Mutating a nanobody against a Parcubacteria thioredoxin domain-containing protein

The site on this thioredoxin domain-containing protein, from the Parcubacteria group, posed a mixed chemical problem. A helix and a neighbouring strand offered nonpolar patches and backbone hydrogen-bonding groups, but these lay among many acidic side chains. All structures and outcomes described here were computed, and none was measured in an assay.

Target: MTIMKIIKFTALWCADCIVMRKTWVEISETFPQLEIEEYDFDEHEDVLKNYDVKKVPLTIFLDAEGNEVLRLEGMQNKKDLMEIIEQNLK

Starting nanobody: QVQLVESGGGLVQAGGSLRLSCAASGATSGLLHMTWFRQAPGKEREFVAAVVTSTGSTTYLPSVKGRFTISRDNAKNTVYLQMSSLKPEDTAVYYCGGLVYDDDYGLGFQEYWGQGTQVTVSS

Residues are numbered sequentially along each chain, without an antibody numbering scheme. All mutations were in the nanobody. Each variant was built on and compared with the baseline, the best design up to that point.

1. Val52→Ile, Asp103→Asn, Gly106→Leu and Phe109→Leu were combined. On the target, Val52 (CDR2) had touched Glu29, while in CDR3 Asp103 formed a salt bridge with Arg21, Gly106 grazed Leu12, and Phe109 lay against Lys8, Trp24, Val25, Ser28, Ile36 and Glu38. The variant was predicted to bind more weakly. The salt bridge vanished and Leu109 packed only against target Trp24 and Ile36, losses that probably outweighed added contacts at 52 and 106.

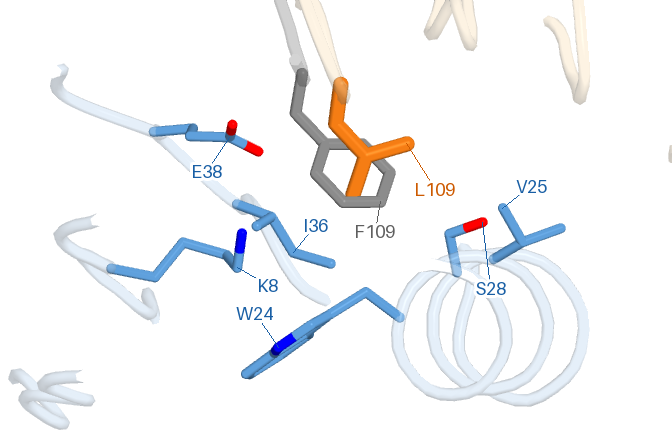
Phe109→Leu beside target Lys8, Trp24, Val25, Ser28, Ile36 and Glu38, with the old side chain gray, the new one orange and target residues blue. Here and below, any dashes link polar atoms that lie close in one sampled model; the text goes by what most predictions agree on, which may be fewer bonds.

2. Ser54→Asn changed a CDR2 hydrogen-bond partner of target Glu29, and Leu99→Phe a CDR3 residue just reaching target Ser28 and Ile36. The pair scored far below the baseline. Asn54 kept the bond, but Phe99 found no stable contact, perhaps because its ring fitted poorly.

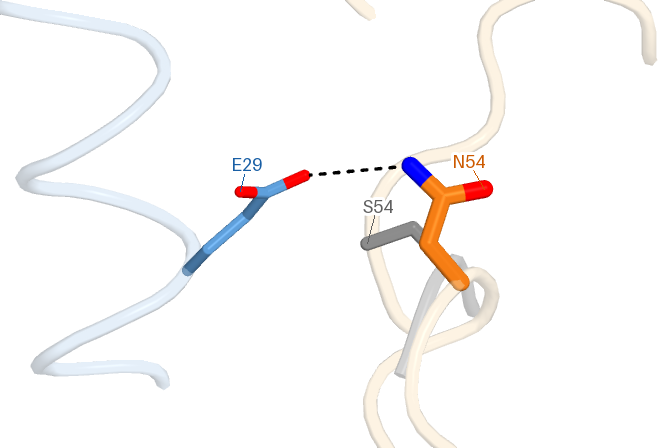
Ser54→Asn beside target Glu29.

3. Tyr101→His alone replaced a CDR3 ring resting on target Arg21 and Val25. It was predicted to be deleterious. His101 retained only Val25, suggesting that the smaller, more polar ring covered the helix less well.

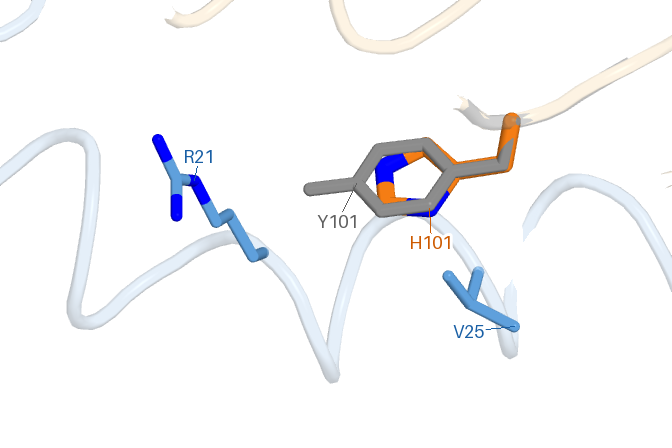
Tyr101→His with target Arg21 and Val25.

4. Leu32→Thr in CDR1 accompanied Tyr101→Ala; both original residues had touched target Val25. Predicted binding was much weaker. No reliable pose emerged, plausibly because both side chains covering that valine had shrunk.

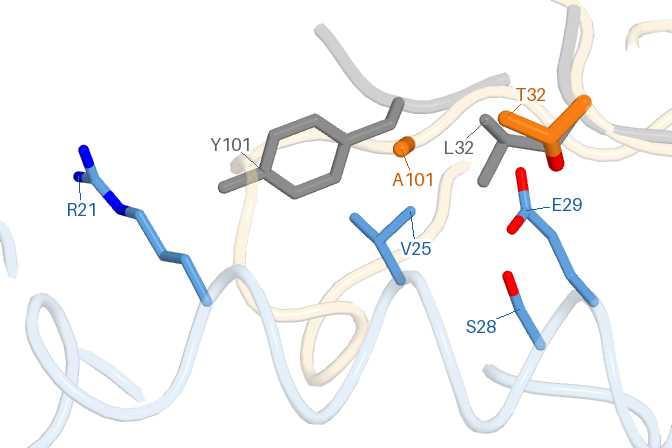
Leu32→Thr and Tyr101→Ala, laid onto the earlier pose, near target Arg21, Val25, Ser28 and Glu29.

5. Val52→Ile and Ser54→Pro altered the contacts with target Glu29, Asp103→Lys the bridge to target Arg21, and Phe109→Pro the ring spanning helix and strand. The set scored far below the baseline and could not be placed with confidence. Lysine may have repelled the arginine, and proline lacks both the ring's reach and a backbone NH.

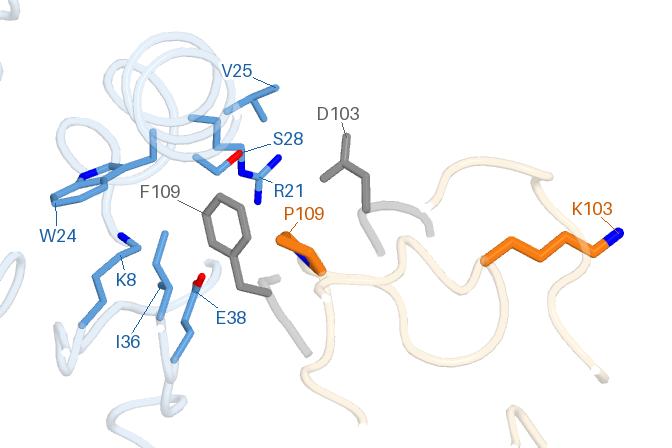
Phe109→Pro and Asp103→Lys, laid onto the earlier pose, with target residues including Arg21, Trp24, Ile36 and Glu38.

6. His33→Asn (CDR1) was paired with Glu111→Gln (CDR3). His33 had touched target Pro32 and hydrogen-bonded to the Ser28 backbone; Glu111 had bonded to the target Ile36 backbone, close to acidic Glu35 and Glu37. The pair was predicted to be beneficial and became the baseline. Asn33 preserved both contacts, Gln111 made a backbone hydrogen bond with target Glu37, and Phe109 gained a main-chain pairing with target Glu38. Relief of charge repulsion was a likely reason, though neither mutation was tested alone.

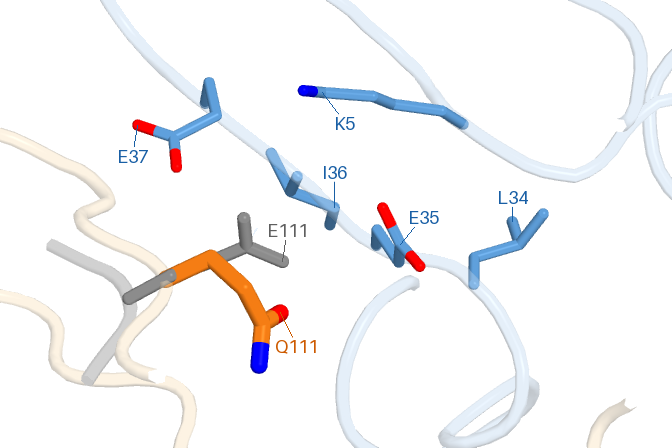
Glu111→Gln near target Lys5, Leu34, Glu35, Ile36 and Glu37.

7. Thr35→Tyr (CDR1), Val52→Leu, Asp103→Tyr and Gly106→Ser came next. On the target, Thr35 had grazed Pro32, Val52 touched Glu29 and Pro32, Asp103 paired with Arg21, and Gly106 skimmed Leu12 and Asp40. The combination was predicted to be strongly deleterious. Its pose was uncertain, leaving crowding by Tyr35 as only one possible cause.

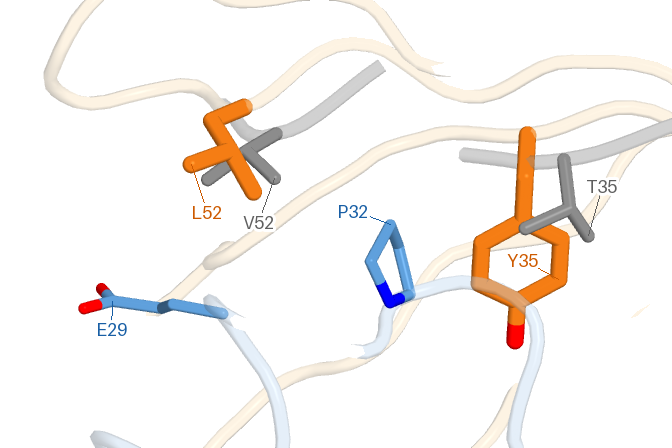
Val52→Leu and Thr35→Tyr near target Glu29 and Pro32.

8. Asp103→Glu lengthened the partner of target Arg21, and Gly106→Tyr added a ring where glycine had brushed target Leu12 and Asp40. The predicted effect was neutral, and the baseline stayed. Neither new residue held a lasting contact, suggesting that the salt bridge was dispensable here.

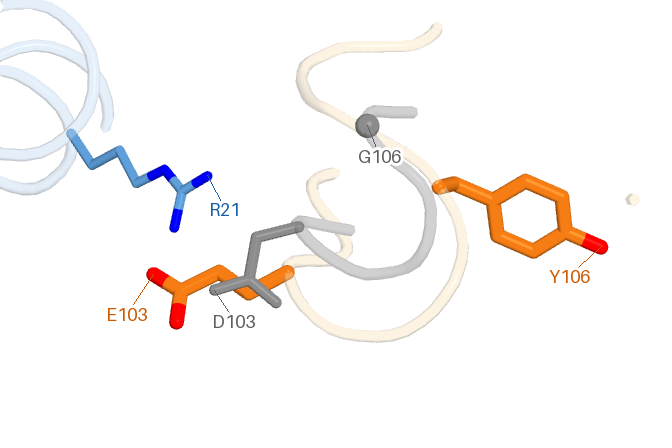
Gly106→Tyr and Asp103→Glu with target Arg21, the old binder laid onto the new pose.

9. Asn33→His, Tyr101→Ser, Phe109→Ser and Gln111→Arg replaced residues whose target partners included Ser28, Val25, Trp24 and Glu37, respectively. This variant scored far below the baseline. It had no dependable pose, probably because two aromatic rings had given way to small polar groups.

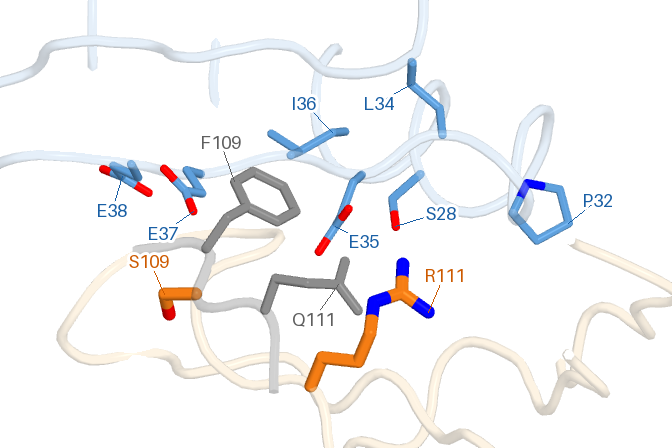
Phe109→Ser and Gln111→Arg near target Ser28, Pro32 and Leu34 through Glu38.

10. Val52→Arg, Leu99→Asn, Leu107→Arg (CDR3) and Gln111→Tyr were made together. On the target, Val52 had touched Glu29 and Pro32, Leu99 Ile36, Leu107 marginally Glu38, and Gln111 Glu37. The variant was predicted to bind much more weakly. Arg52 and Asn99 hydrogen-bonded to the target backbone, but neither arginine formed a salt bridge. The new bonds apparently did not repay the loss of Leu99's packing and Gln111's hydrogen bond.

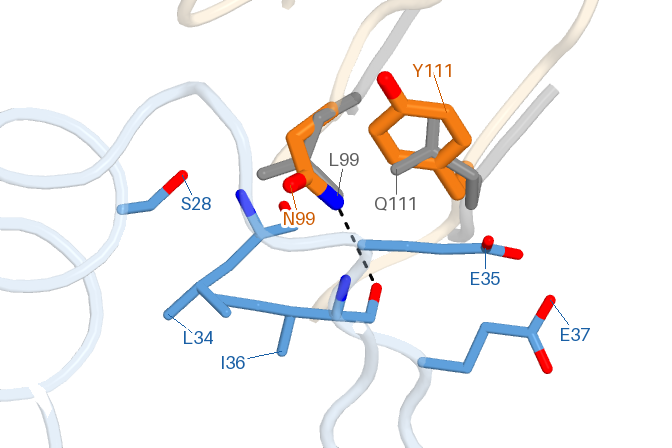
Gln111→Tyr and Leu99→Asn near target Ser28 and Leu34 through Glu37.

11. Leu32→Ile, Ser54→Asp, Leu99→Met and Tyr105→Asp (CDR3) formed one variant. Leu32 had grazed target Ser28, Ser54 bonded to target Glu29, Leu99 touched target Ile36, and Tyr105 skimmed target Leu12 and Asp40. The set was predicted to be strongly deleterious. Ile32 and Met99 gained packing, but Asp54 put a negative charge beside target Glu29, a likely penalty.

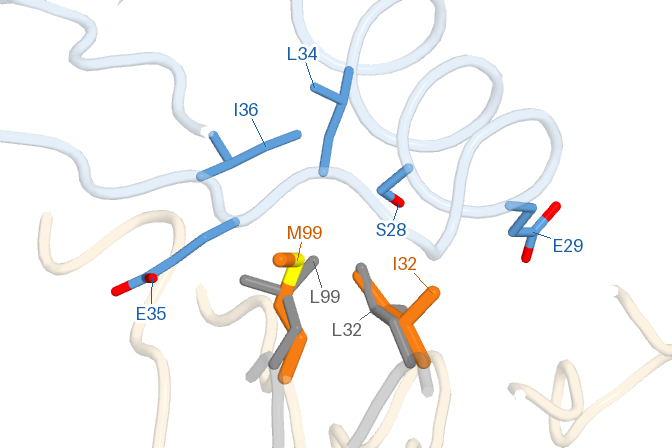
Leu99→Met and Leu32→Ile near target Ser28, Glu29, Leu34, Glu35 and Ile36.

12. Ser54→Phe removed the hydroxyl bonded to target Glu29, and Tyr101→Gly the ring on target Val25. The score fell far below the baseline. Phe54 scarcely reached Glu29, while Gly101 made a backbone hydrogen bond with target Arg21, probably a poor substitute for covering the valine.

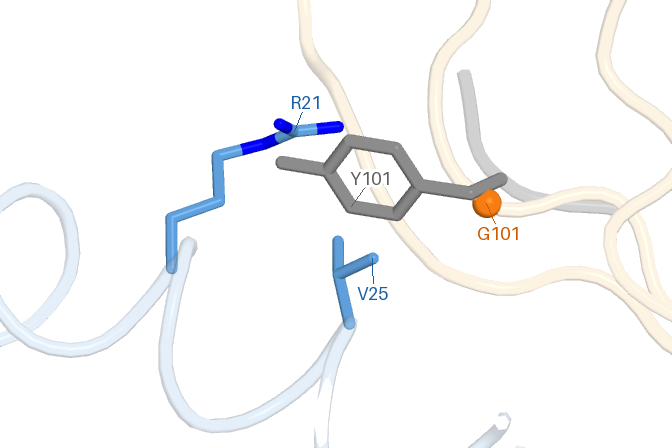
Tyr101→Gly with target Arg21 and Val25.

13. Val52→Ile, Asp103→Glu and Gly106→Tyr were joined by Gly108→Leu in CDR3. On the target, Val52 had touched Glu29 and Pro32, Asp103 paired with Arg21, Gly106 brushed Leu12 and Asp40, and Gly108 grazed Glu38. The variant was predicted to bind more tightly, and all four mutations were carried forward. Leu108 packed along target Glu38, Tyr39 and Asp40, Glu103 bridged to Arg21, and Ile52 kept valine's partners. Since the mutations at 103 and 106 had been neutral together, Leu108's new packing was a plausible, though unisolated, cause.

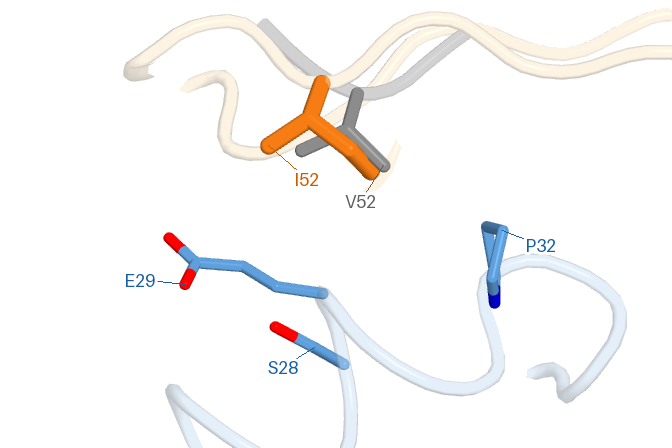
Val52→Ile beside target Ser28, Glu29 and Pro32.

14. Leu99→Ile, Tyr101→Asn, Glu103→Phe and Leu108→Ile changed the residues on target Ile36, Val25, Arg21 and Glu38 through Asp40, respectively. Together they scored far below the baseline. Ile99 held its contact, but Asn101 and Phe103 hardly reached their partners and Ile108 kept only Glu38, suggesting a cumulative loss of fit.

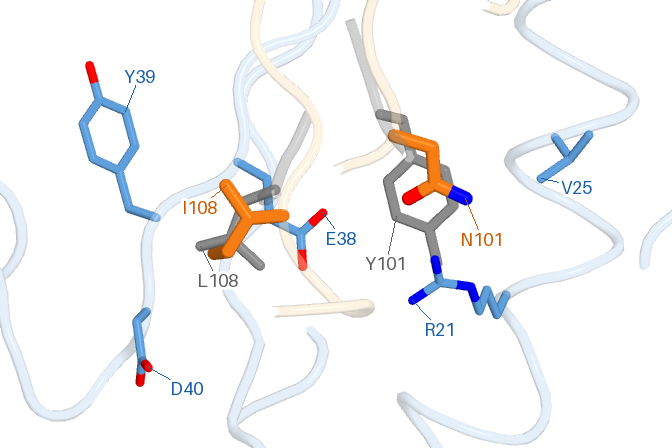
Leu108→Ile and Tyr101→Asn with target Arg21, Val25, Glu38, Tyr39 and Asp40.

15. Leu32→Arg and Asn33→Gln altered residues near target Ser28, Ile52→Leu the one on target Glu29 and Pro32, and Tyr101→Arg the one on target Val25. Much weaker binding was predicted. Arg101 formed a salt bridge with Glu29, yet Ser54 lost that partner, Leu52 left Pro32 and Leu99 left target Ile36. The added ion pair seemingly could not offset the disturbed packing.

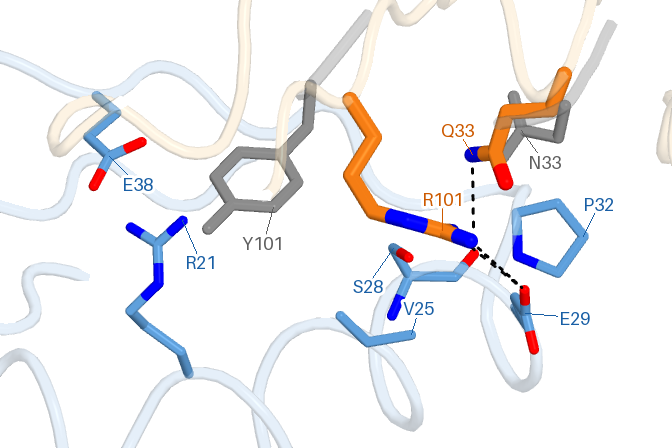
Tyr101→Arg and Asn33→Gln with target residues including Val25, Ser28, Glu29 and Pro32.

16. Ser54→Val alone removed the hydroxyl bonded to target Glu29. It was predicted to be neutral and was not kept. Val54 made only glancing contact, implying that the hydrogen bond contributed little.

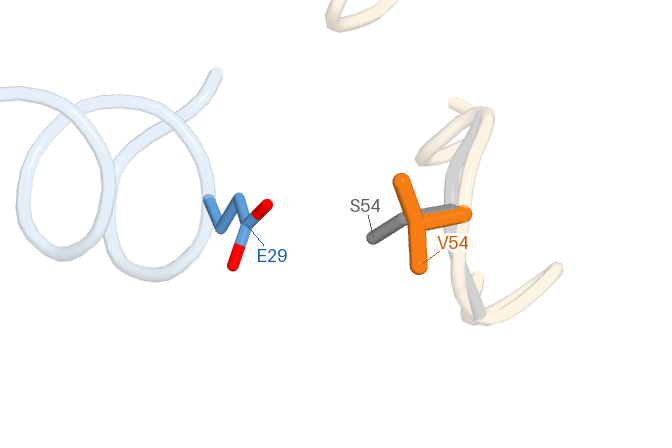
Ser54→Val beside target Glu29.

17. Leu32→Phe enlarged a residue grazing target Ser28, while Leu108→Ser shortened the one along target Glu38 through Asp40. The pair was predicted to be strongly deleterious. Phe32 gained helix contacts, but Ser108 offered only a backbone hydrogen bond with Glu38, and Glu103 lost its salt bridge. Losing the leucine's packing may have dominated.

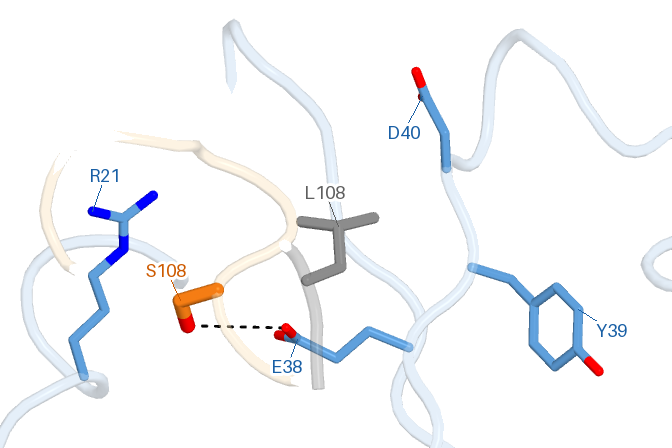
Leu108→Ser with target Arg21, Glu38, Tyr39 and Asp40.

18. Leu107→Ile changed a residue with no persistent target contact. The variant scored above the baseline and replaced it. Ile107 made no stable contact either, and nanobody Gln110 lost a hydrogen bond to target Glu37, so the contacts did not explain the gain.

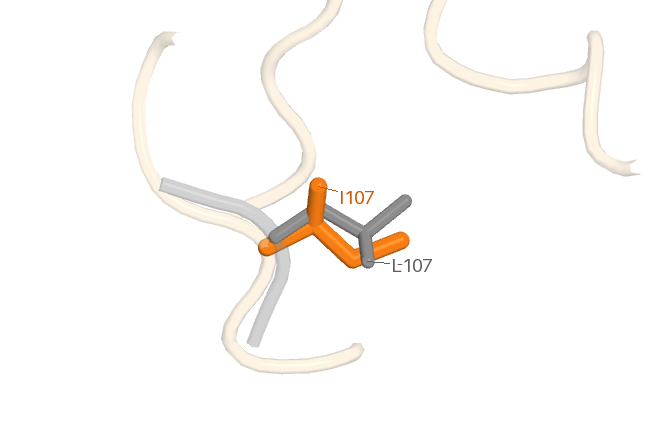
Leu107→Ile, with no target residue close enough to be drawn.

19. Leu99→Val shortened the side chain on target Ile36, and Tyr106→Pro replaced a ring by then resting on target Leu12. The variant was predicted to bind much more weakly. Val99 no longer reached Ile36, Pro106 touched target Arg21 instead, and Leu108 lost target Asp40, consistent with a reshaped CDR3.

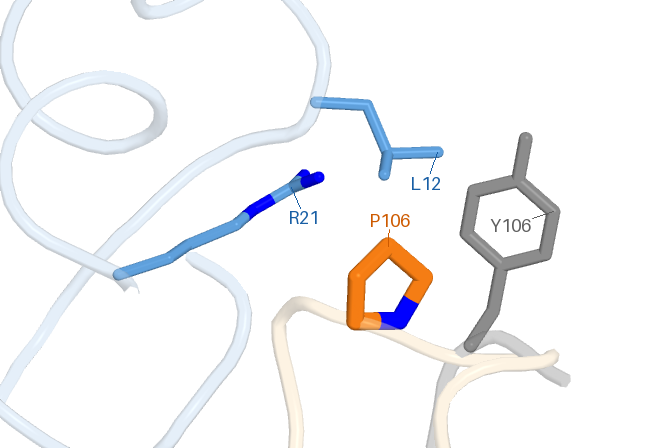
Tyr106→Pro with target Leu12 and Arg21.

The best design was variant 18, which scored far above the start and had a confidently modelled interface. It carried His33→Asn, Val52→Ile, Asp103→Glu, Gly106→Tyr, Leu107→Ile, Gly108→Leu and Glu111→Gln.

Final nanobody: QVQLVESGGGLVQAGGSLRLSCAASGATSGLLNMTWFRQAPGKEREFVAAVITSTGSTTYLPSVKGRFTISRDNAKNTVYLQMSSLKPEDTAVYYCGGLVYDEDYYILFQQYWGQGTQVTVSS

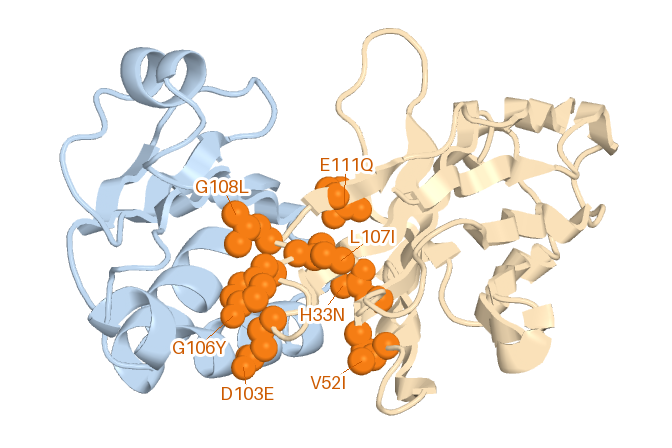
The final complex, with the target pale blue, the nanobody pale orange and the side chains that differ from the start as orange spheres.

The predictions favored a largely nonpolar CDR3 covering the target's helix and strand. Tyr101 lay on target Val25, and Phe109 spanned target Trp24, Val25, Ile36 and Glu38 while pairing with the Glu38 backbone. Leucine suited position 99, against target Ile36, and position 108, along target Glu38 through Asp40. Neutral Gln111 sat beside the acidic strand, Asn33 bonded to the target Ser28 backbone, and Ile52 covered target Glu29 and Pro32. Isoleucine was preferred at 107 for reasons the contacts left open, whereas the hydrogen bond from 54 and the salt bridge from 103 appeared optional.

The predictions disfavored smaller replacements for the rings at 101 and 109, acids beside the target's glutamates, and exchanging fitted packing for extra hydrogen bonds or arginines. Apart from Tyr101→His, these cautions rested on combined mutations, so the cost of each remained an inference.